Q: The target is the DUF5606 domain-containing protein from Hydrotalea sp.

Target sequence: MEYRKLIAISGMSGLFELAGSKTDGAIVRSLDDNITKFVSSRVHHFSHIESIEIFTVRENVNLVEVFKAMDKSSEVIPSEKDPKAILNYFKKVYPEMDFDRVYASDMKKMVRWYGIIKQNDIAIELPELSDSEEVATEG

Starting binder: QNYYDENLSKEELVKLFYRMLREALKNRVPQIISYDIVEDFYKRYRGYFTVQDYLNFQYEVARRYRIAKLRRSQ

This is the structural model for those sequences.
Amino acid sequence: MEYRKLIAISGMSGLFELAGSKTDGAIVRSLDDNITKFVSSRVHHFSHIESIEIFTVRENVNLVEVFKAMDKSSEVIPSEKDPKAILNYFKKVYPEMDFDRVYASDMKKMVRWYGIIKQNDIAIELPELSDSEEVATEG
Amino acid sequence: QNYYDENLSKEELVKLFYRMLREALKNRVPQIISYDIVEDFYKRYRGYFTVQDYLNFQYEVARRYRIAKLRRSQ
């Protein structure tokens, strides 16, 4: 399972893998319980977590950079159910994060998603960029 | 400008997506706003695109902004 295939779905906890795709929704498999279900795209928003950007006090960073920092840290990963511990954790692990714009709910998701990623032995990495691919912009 | 048009091809809409993305990058539209644009585009043309297609559009936004970011830092 590759990092770039990880999907978040609005209103649903955890991470998913796409198993089937239609215009009105998708069949997804939960990485928490391996249950497969159909999820309507009319009701739910789908996103690759690879595309998620995190506010910092400087330029925004890709979520992958926060996960890499968590990998490098010796700090104990807090319970996703403890907002104060989560805040204190990220203040130590990624102090450049903009804590005025990154909400407690966002940080809770990061802790939960990190746990799923590690439990499933998913490498925290983005695909390599090819310089030749950036020139192919067509109107 | 109502683009509910059953005669538009999927290929024509893909070209429109890339035009919109190119203009967003040229005008330095914040990346988070470009994701809102992709979502609105997908919702407007929902019958043409699968969830996989939508996710691929998100990937293209992420990829192009990442390239643009690297160029500015060098």

A: All structures and outcomes here are predicted by computation, and none has been checked by experiment.

Q: What does I32F/E39R do to the starting binder?

A: It is predicted to strengthen binding and becomes the parent sequence. I32 only grazes target F55, whereas F32 makes a backbone hydrogen bond to target E53. R39 rests against target H45 as the glutamate does, but its positive charge may better suit this acidic target. Either substitution could be responsible, and the gain comes despite lost contacts, including binder R71's salt bridge to target E134.

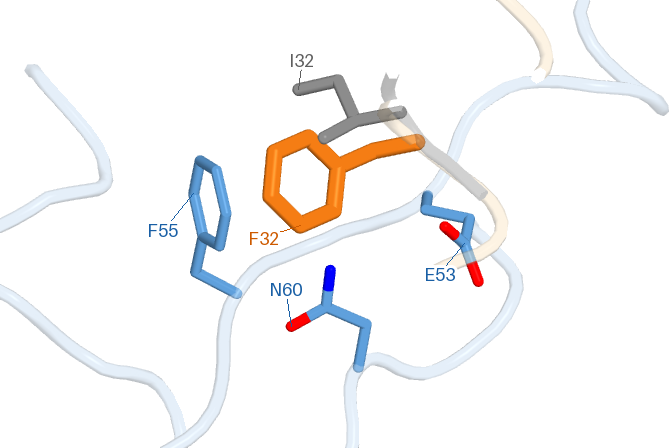
I32F is shown near target E53, F55 and N60, with the old side chain gray, the new one orange and target residues blue. In every panel, a dashed line is a polar contact in that particular model; a bond that most other predictions lack is treated as absent in the text.

Q: What comes of D36E/Y59S?

A: This step is predicted to boost binding, so both substitutions are carried forward. Position 36 has no lasting target contact with either acid. Y59 lies against target E50, while the much smaller S59 hydrogen-bonds to target H48 and E50. Shedding a bulky ring may ease the fit here, although D36E could contribute indirectly.

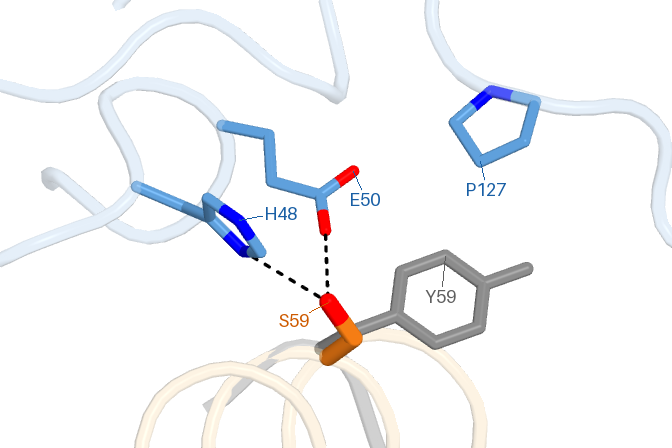
Y59S is shown with target H48, E50 and P127.

Q: How does S59P/R71I fare?

A: It is predicted to weaken binding sharply, and the parent sequence stays. No reliable bound arrangement emerges, so the new contacts are unknown. In the parent, S59 bonds to target H48 and E50, while R71 has no stable partner. Proline lacks the backbone NH that a helix needs and plausibly distorts the binder's third helix, but R71I may share the blame.

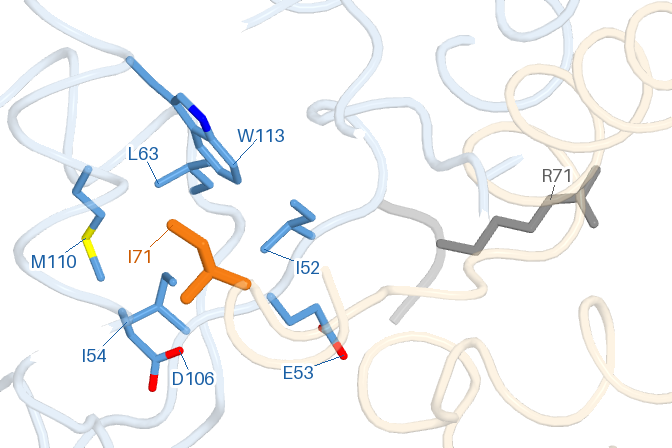
R71I is shown with the variant overlaid on the parent's pose, near target I52, E53, I54, L63, D106, M110 and W113.

Q: And Y42F/F49L?

A: The pair is predicted to diminish binding and is dropped. Y42 only brushes target T23 and S41, and F42 settles against S41. Position 49 skims target K22 and T23 with either side chain. Elsewhere, binder F32 loses its backbone bond to target E53. These small shifts explain little; the removed hydroxyl or aromatic ring may help support the binder's own fold.

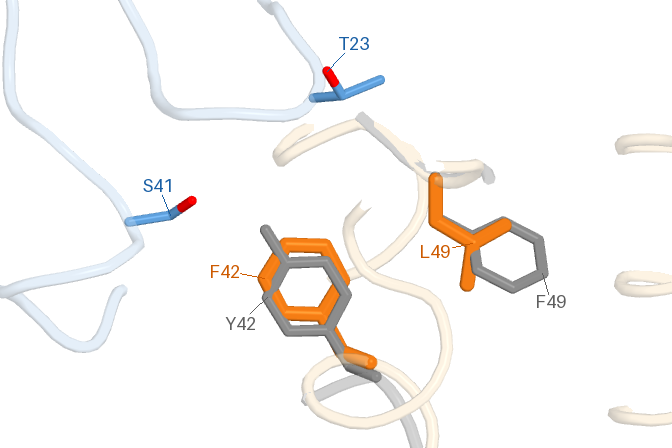
Y42F and F49L are shown beside target T23 and S41.

Q: What happens with V51T?

A: Threonine is predicted to weaken binding, so valine stays. V51, early in the third helix, hydrogen-bonds through its backbone to target S21 and K22 and nestles against target G25, A26 and F46. T51 keeps those bonds and adds others to the backbone of K22 and G25. The likely cost is replacing a methyl group with a hydroxyl in a partly nonpolar site, where the extra bonds may not repay the loss of surrounding water.

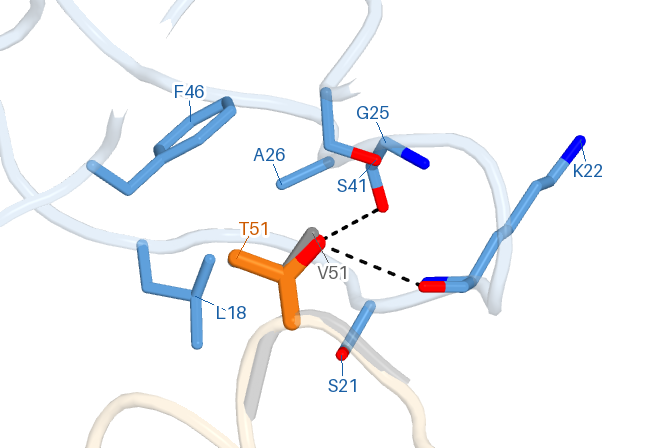
V51T is shown among target L18, S21, K22, G25, A26, S41 and F46.

Q: What is the effect of S59A?

A: Predicted binding is essentially unchanged, and the parent sequence keeps serine. Alanine gives up the hydrogen bonds to target H48 and E50 and only lightly touches them and target S51, while binder Y18 picks up a contact with target G139. Serine's bonds thus look dispensable, suggesting that any benefit from replacing tyrosine comes from smaller size.

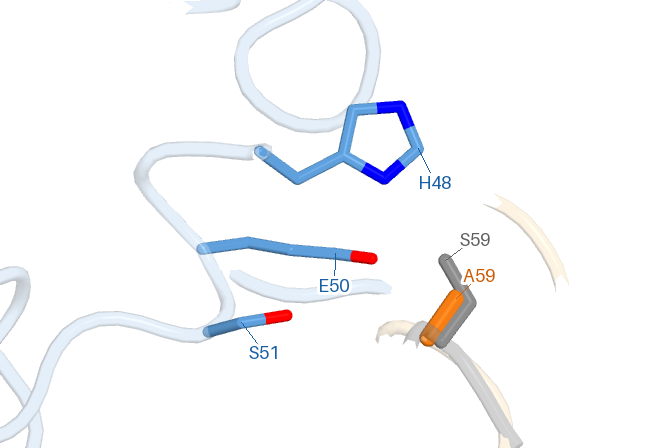
S59A is shown next to target H48, E50 and S51.

Q: Where does R63E/R66Y lead?

A: It is predicted to diminish binding greatly and is set aside. R66 lies along target L126 and L129 and hydrogen-bonds to the backbone of target P127; tyrosine retains only the L129 contact. Position 63 hardly reaches L129 before or after. Together the substitutions remove two positive charges and add a negative one near the target's acidic tail, so electrostatics may compound the lost contacts.

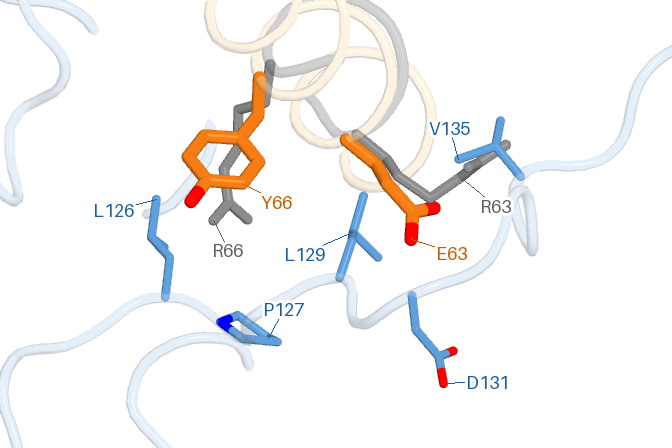
R63E and R66Y are shown with target L126, P127, L129, D131 and V135.

Q: What about Y54I/L55H?

A: This step is predicted to weaken binding severely, leaving no dependable model of the complex, and is not kept. In the parent, Y54 leans on and hydrogen-bonds to target H45, while L55 fits against target I7, F46, S47 and H48. Isoleucine cannot supply tyrosine's hydrogen bond, and polar histidine probably suits that partly hydrophobic patch poorly. Their separate effects are unknown.

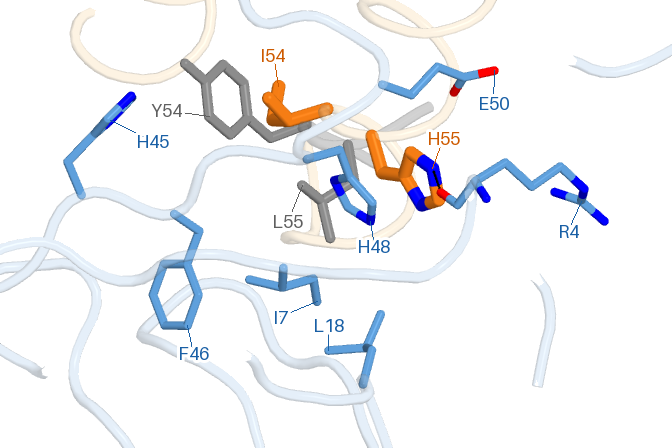
Y54I and L55H are shown with target R4, I7, L18, H45, F46, H48 and E50.

Q: How does A62L turn out?

A: Leucine is predicted to boost binding and joins the parent sequence. A62 has no persistent target contact, whereas the longer side chain reaches target E50. One helical turn away, binder Q58 trades a hydrogen bond to the backbone of target F46 for a bond and close contact with target S47. Leucine probably fills space that alanine leaves empty while still favoring the helix.

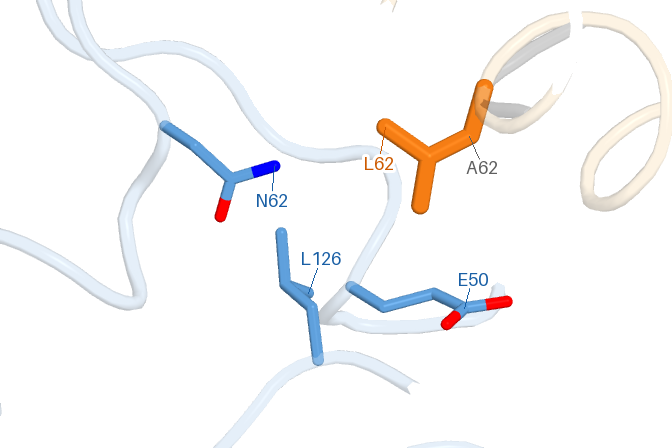
A62L is shown near target E50, N62 and L126.

Q: What does D5P/E6P do?

A: It leaves predicted binding about where it is, and the parent sequence stands. Both positions lie in a loop near the binder's N terminus and make no sustained target contact, as acids or as prolines. Proline is presumably tolerated because it interrupts no helix here.

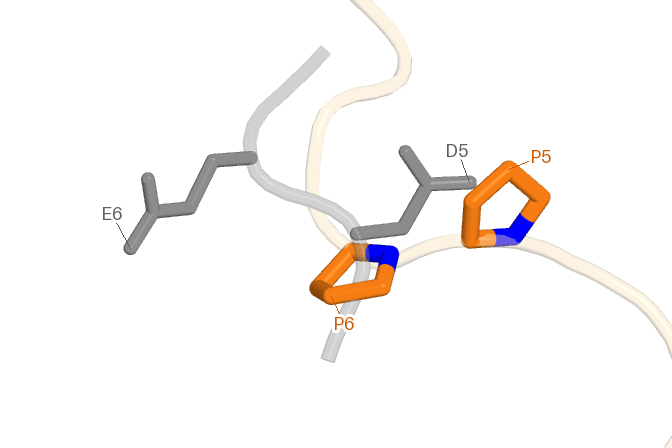
D5P and E6P are shown, with no target residue near enough to draw.

Q: What is the result of Q31E/F32I?

A: No real change in binding is predicted, and neither substitution is adopted. E31 still rests on target E53, as Q31 does, but brings two negative charges close together. I32 preserves the backbone bond to E53 and adds contact with target F55. Binder Q58 switches its bond from target S47 back to the F46 backbone, and binder R63 gains one to the backbone of target S130. Any repulsion seems mild or offset.

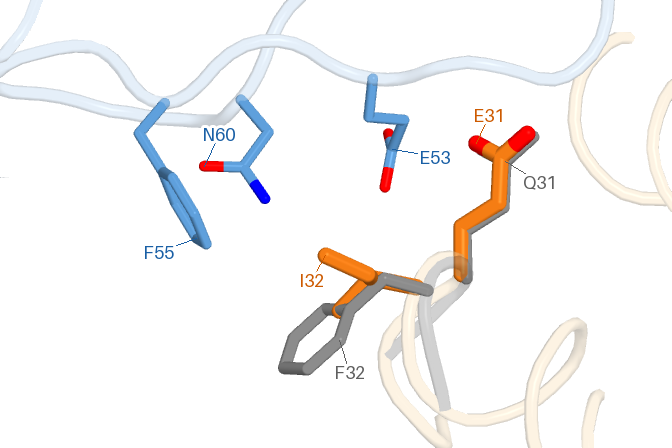
Q31E and F32I are shown with target E53, F55 and N60.

Q: And Q31E/I37Q?

A: This combination is predicted to diminish binding markedly and is discarded. Position 31 loses its contact with target E53, and the hydrogen bonds from binder R39 to target H45 and binder Q58 to target S47 disappear. Neither I37 nor Q37 holds a target contact. Since Q31E is tolerated alongside F32I, suspicion falls on I37Q, which may disturb packing within the binder, though it is not tested alone.

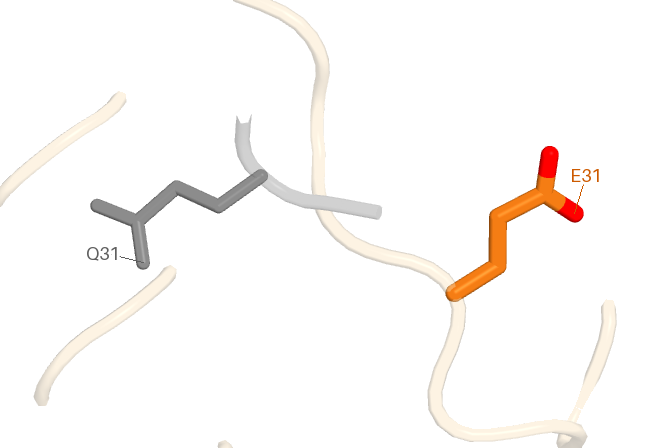
Q31E is shown with the parent binder overlaid on the new pose and no target residue within drawing range.

Q: What follows from R46S?

A: Predicted binding holds roughly steady, and the parent sequence retains arginine. R46, in the second helix, hydrogen-bonds to the backbone of target S41, whereas the short serine merely grazes target T23. That bond apparently adds little, perhaps because water can replace it.

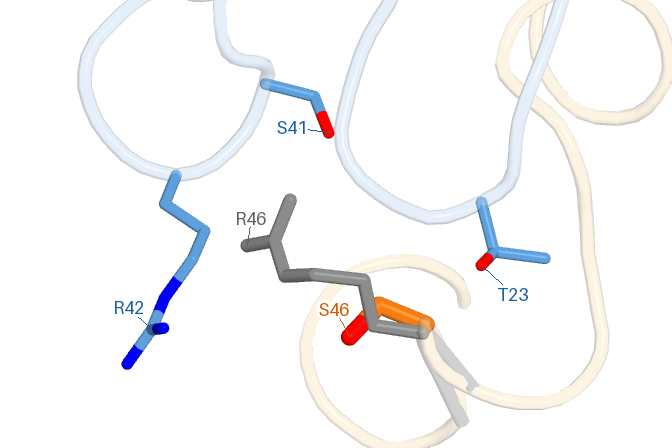
R46S is shown beside target T23, S41 and R42.

Q: What does F32I do by itself?

A: Restoring isoleucine is predicted to make little difference to binding, so F32 remains. The backbone bond to target E53 gives way to packing against target E53 and F55. Either hydrophobic side chain serves, which hints that E39R drives the gain from I32F/E39R, although the surrounding sequence now differs.

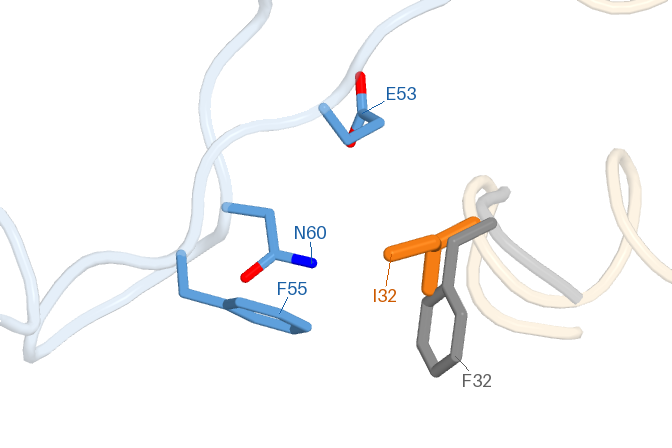
F32I is shown with target E53, F55 and N60.

Q: How does L55K/R63Y fare?

A: The pair is predicted to weaken binding drastically and is rejected, with no credible bound structure emerging. In the current parent, L55 sits against target I7, F46, S47 and H48, and R63 forms a salt bridge with target E133. Lysine would put a charge in leucine's patch, and tyrosine cannot form the salt bridge. Both replacements of L55 accompany large losses, suggesting a need for a nonpolar residue, but neither is tested singly.

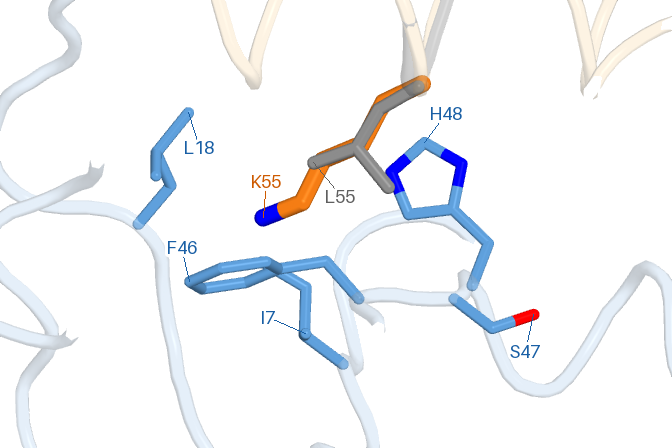
L55K is shown with the variant overlaid on the parent's pose, among target I7, L18, F46, S47 and H48.

Q: What happens with E6P/I67L?

A: Binding is predicted to stay much the same, as does the parent sequence. Position 6 again has no steady contact with the target. I67 touches target L129 and E133, while L67 keeps only L129. That hydrophobic contact appears to accept either shape.

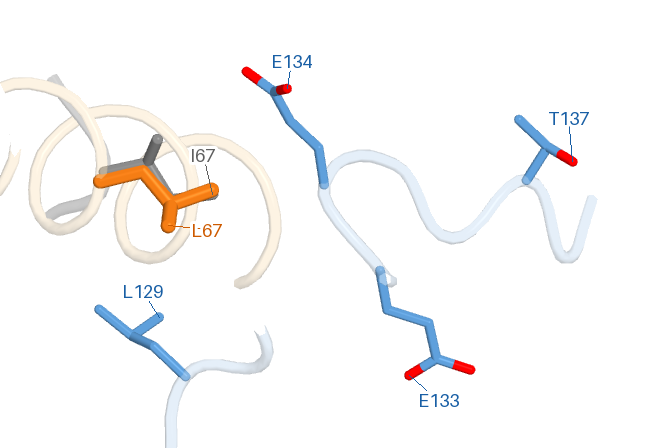
I67L is shown near target L129, E133, E134 and T137.

Q: And Y35W/V51I?

A: This step is predicted to diminish binding substantially and is not carried forward. Y35 sits against target S51, which tryptophan scarcely touches. I51 keeps all of valine's contacts, from target S21 and K22 to G25, A26 and F46. Binder R39 loses its bond to target H45, and binder Q58 loses packing on target S47 while gaining a bond to the F46 backbone. Either larger side chain could be nudging the helices out of place.

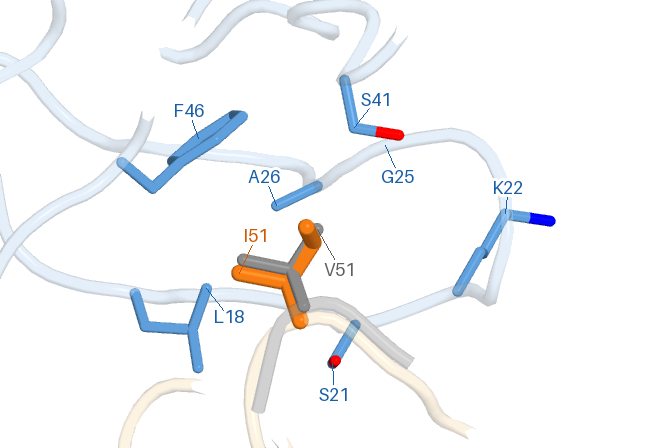
V51I is shown among target L18, S21, K22, G25, A26, S41 and F46.

Q: Which design is best overall?

A: It is the one carrying I32F/D36E/E39R/Y59S/A62L, which is predicted to bind far more strongly than the starting binder, with a confidently modelled interface.

Final sequence: QNYYDENLSKEELVKLFYRMLREALKNRVPQFISYEIVRDFYKRYRGYFTVQDYLNFQSEVLRRYRIAKLRRSQ

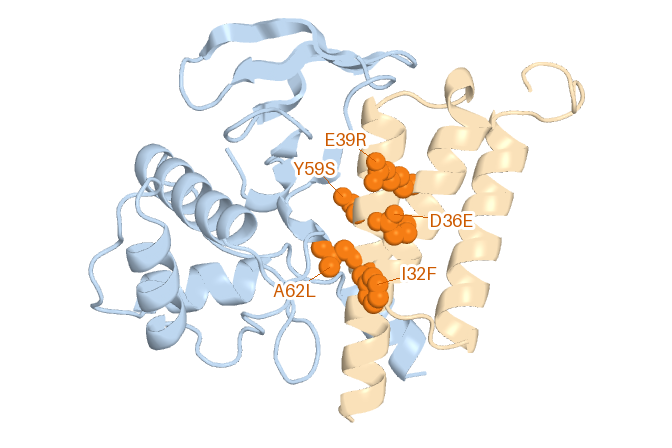
The final complex is shown with the target pale blue, the binder pale orange and side chains that differ from the start as orange spheres.

Q: What does this target want from a binder?

A: The predictions favor an interface built around the binder's third helix. Binder T50, V51 and Q52 hydrogen-bond to target S21, with nonpolar valine preferred over threonine at 51. Y54 meets target H45, L55 covers the patch around target I7 and F46, and Q58 bonds to target S47 and H48. Near target E50, a small serine or alanine suits position 59, while 62 benefits from leucine. R63 and R66 supply positive charge beside the target's acidic tail, and isoleucine or leucine at 67 meets target L129.

On the second helix, the favored design has tyrosine at 35 against target S51 and arginine at 39 against target H45. Position 32 accepts phenylalanine or isoleucine, and 46 tolerates serine.

The predictions argue against a hydroxyl at 51. With less certainty, because the substitutions come in pairs, they also disfavor polar residues at 37 or 55, isoleucine at 54, proline within the third helix, losing the arginines at 63 and 66, enlarging 35 and 51 together, and combining Y42F with F49L. Across these steps, a side chain's size and polarity appear to guide predicted binding better than added hydrogen bonds do.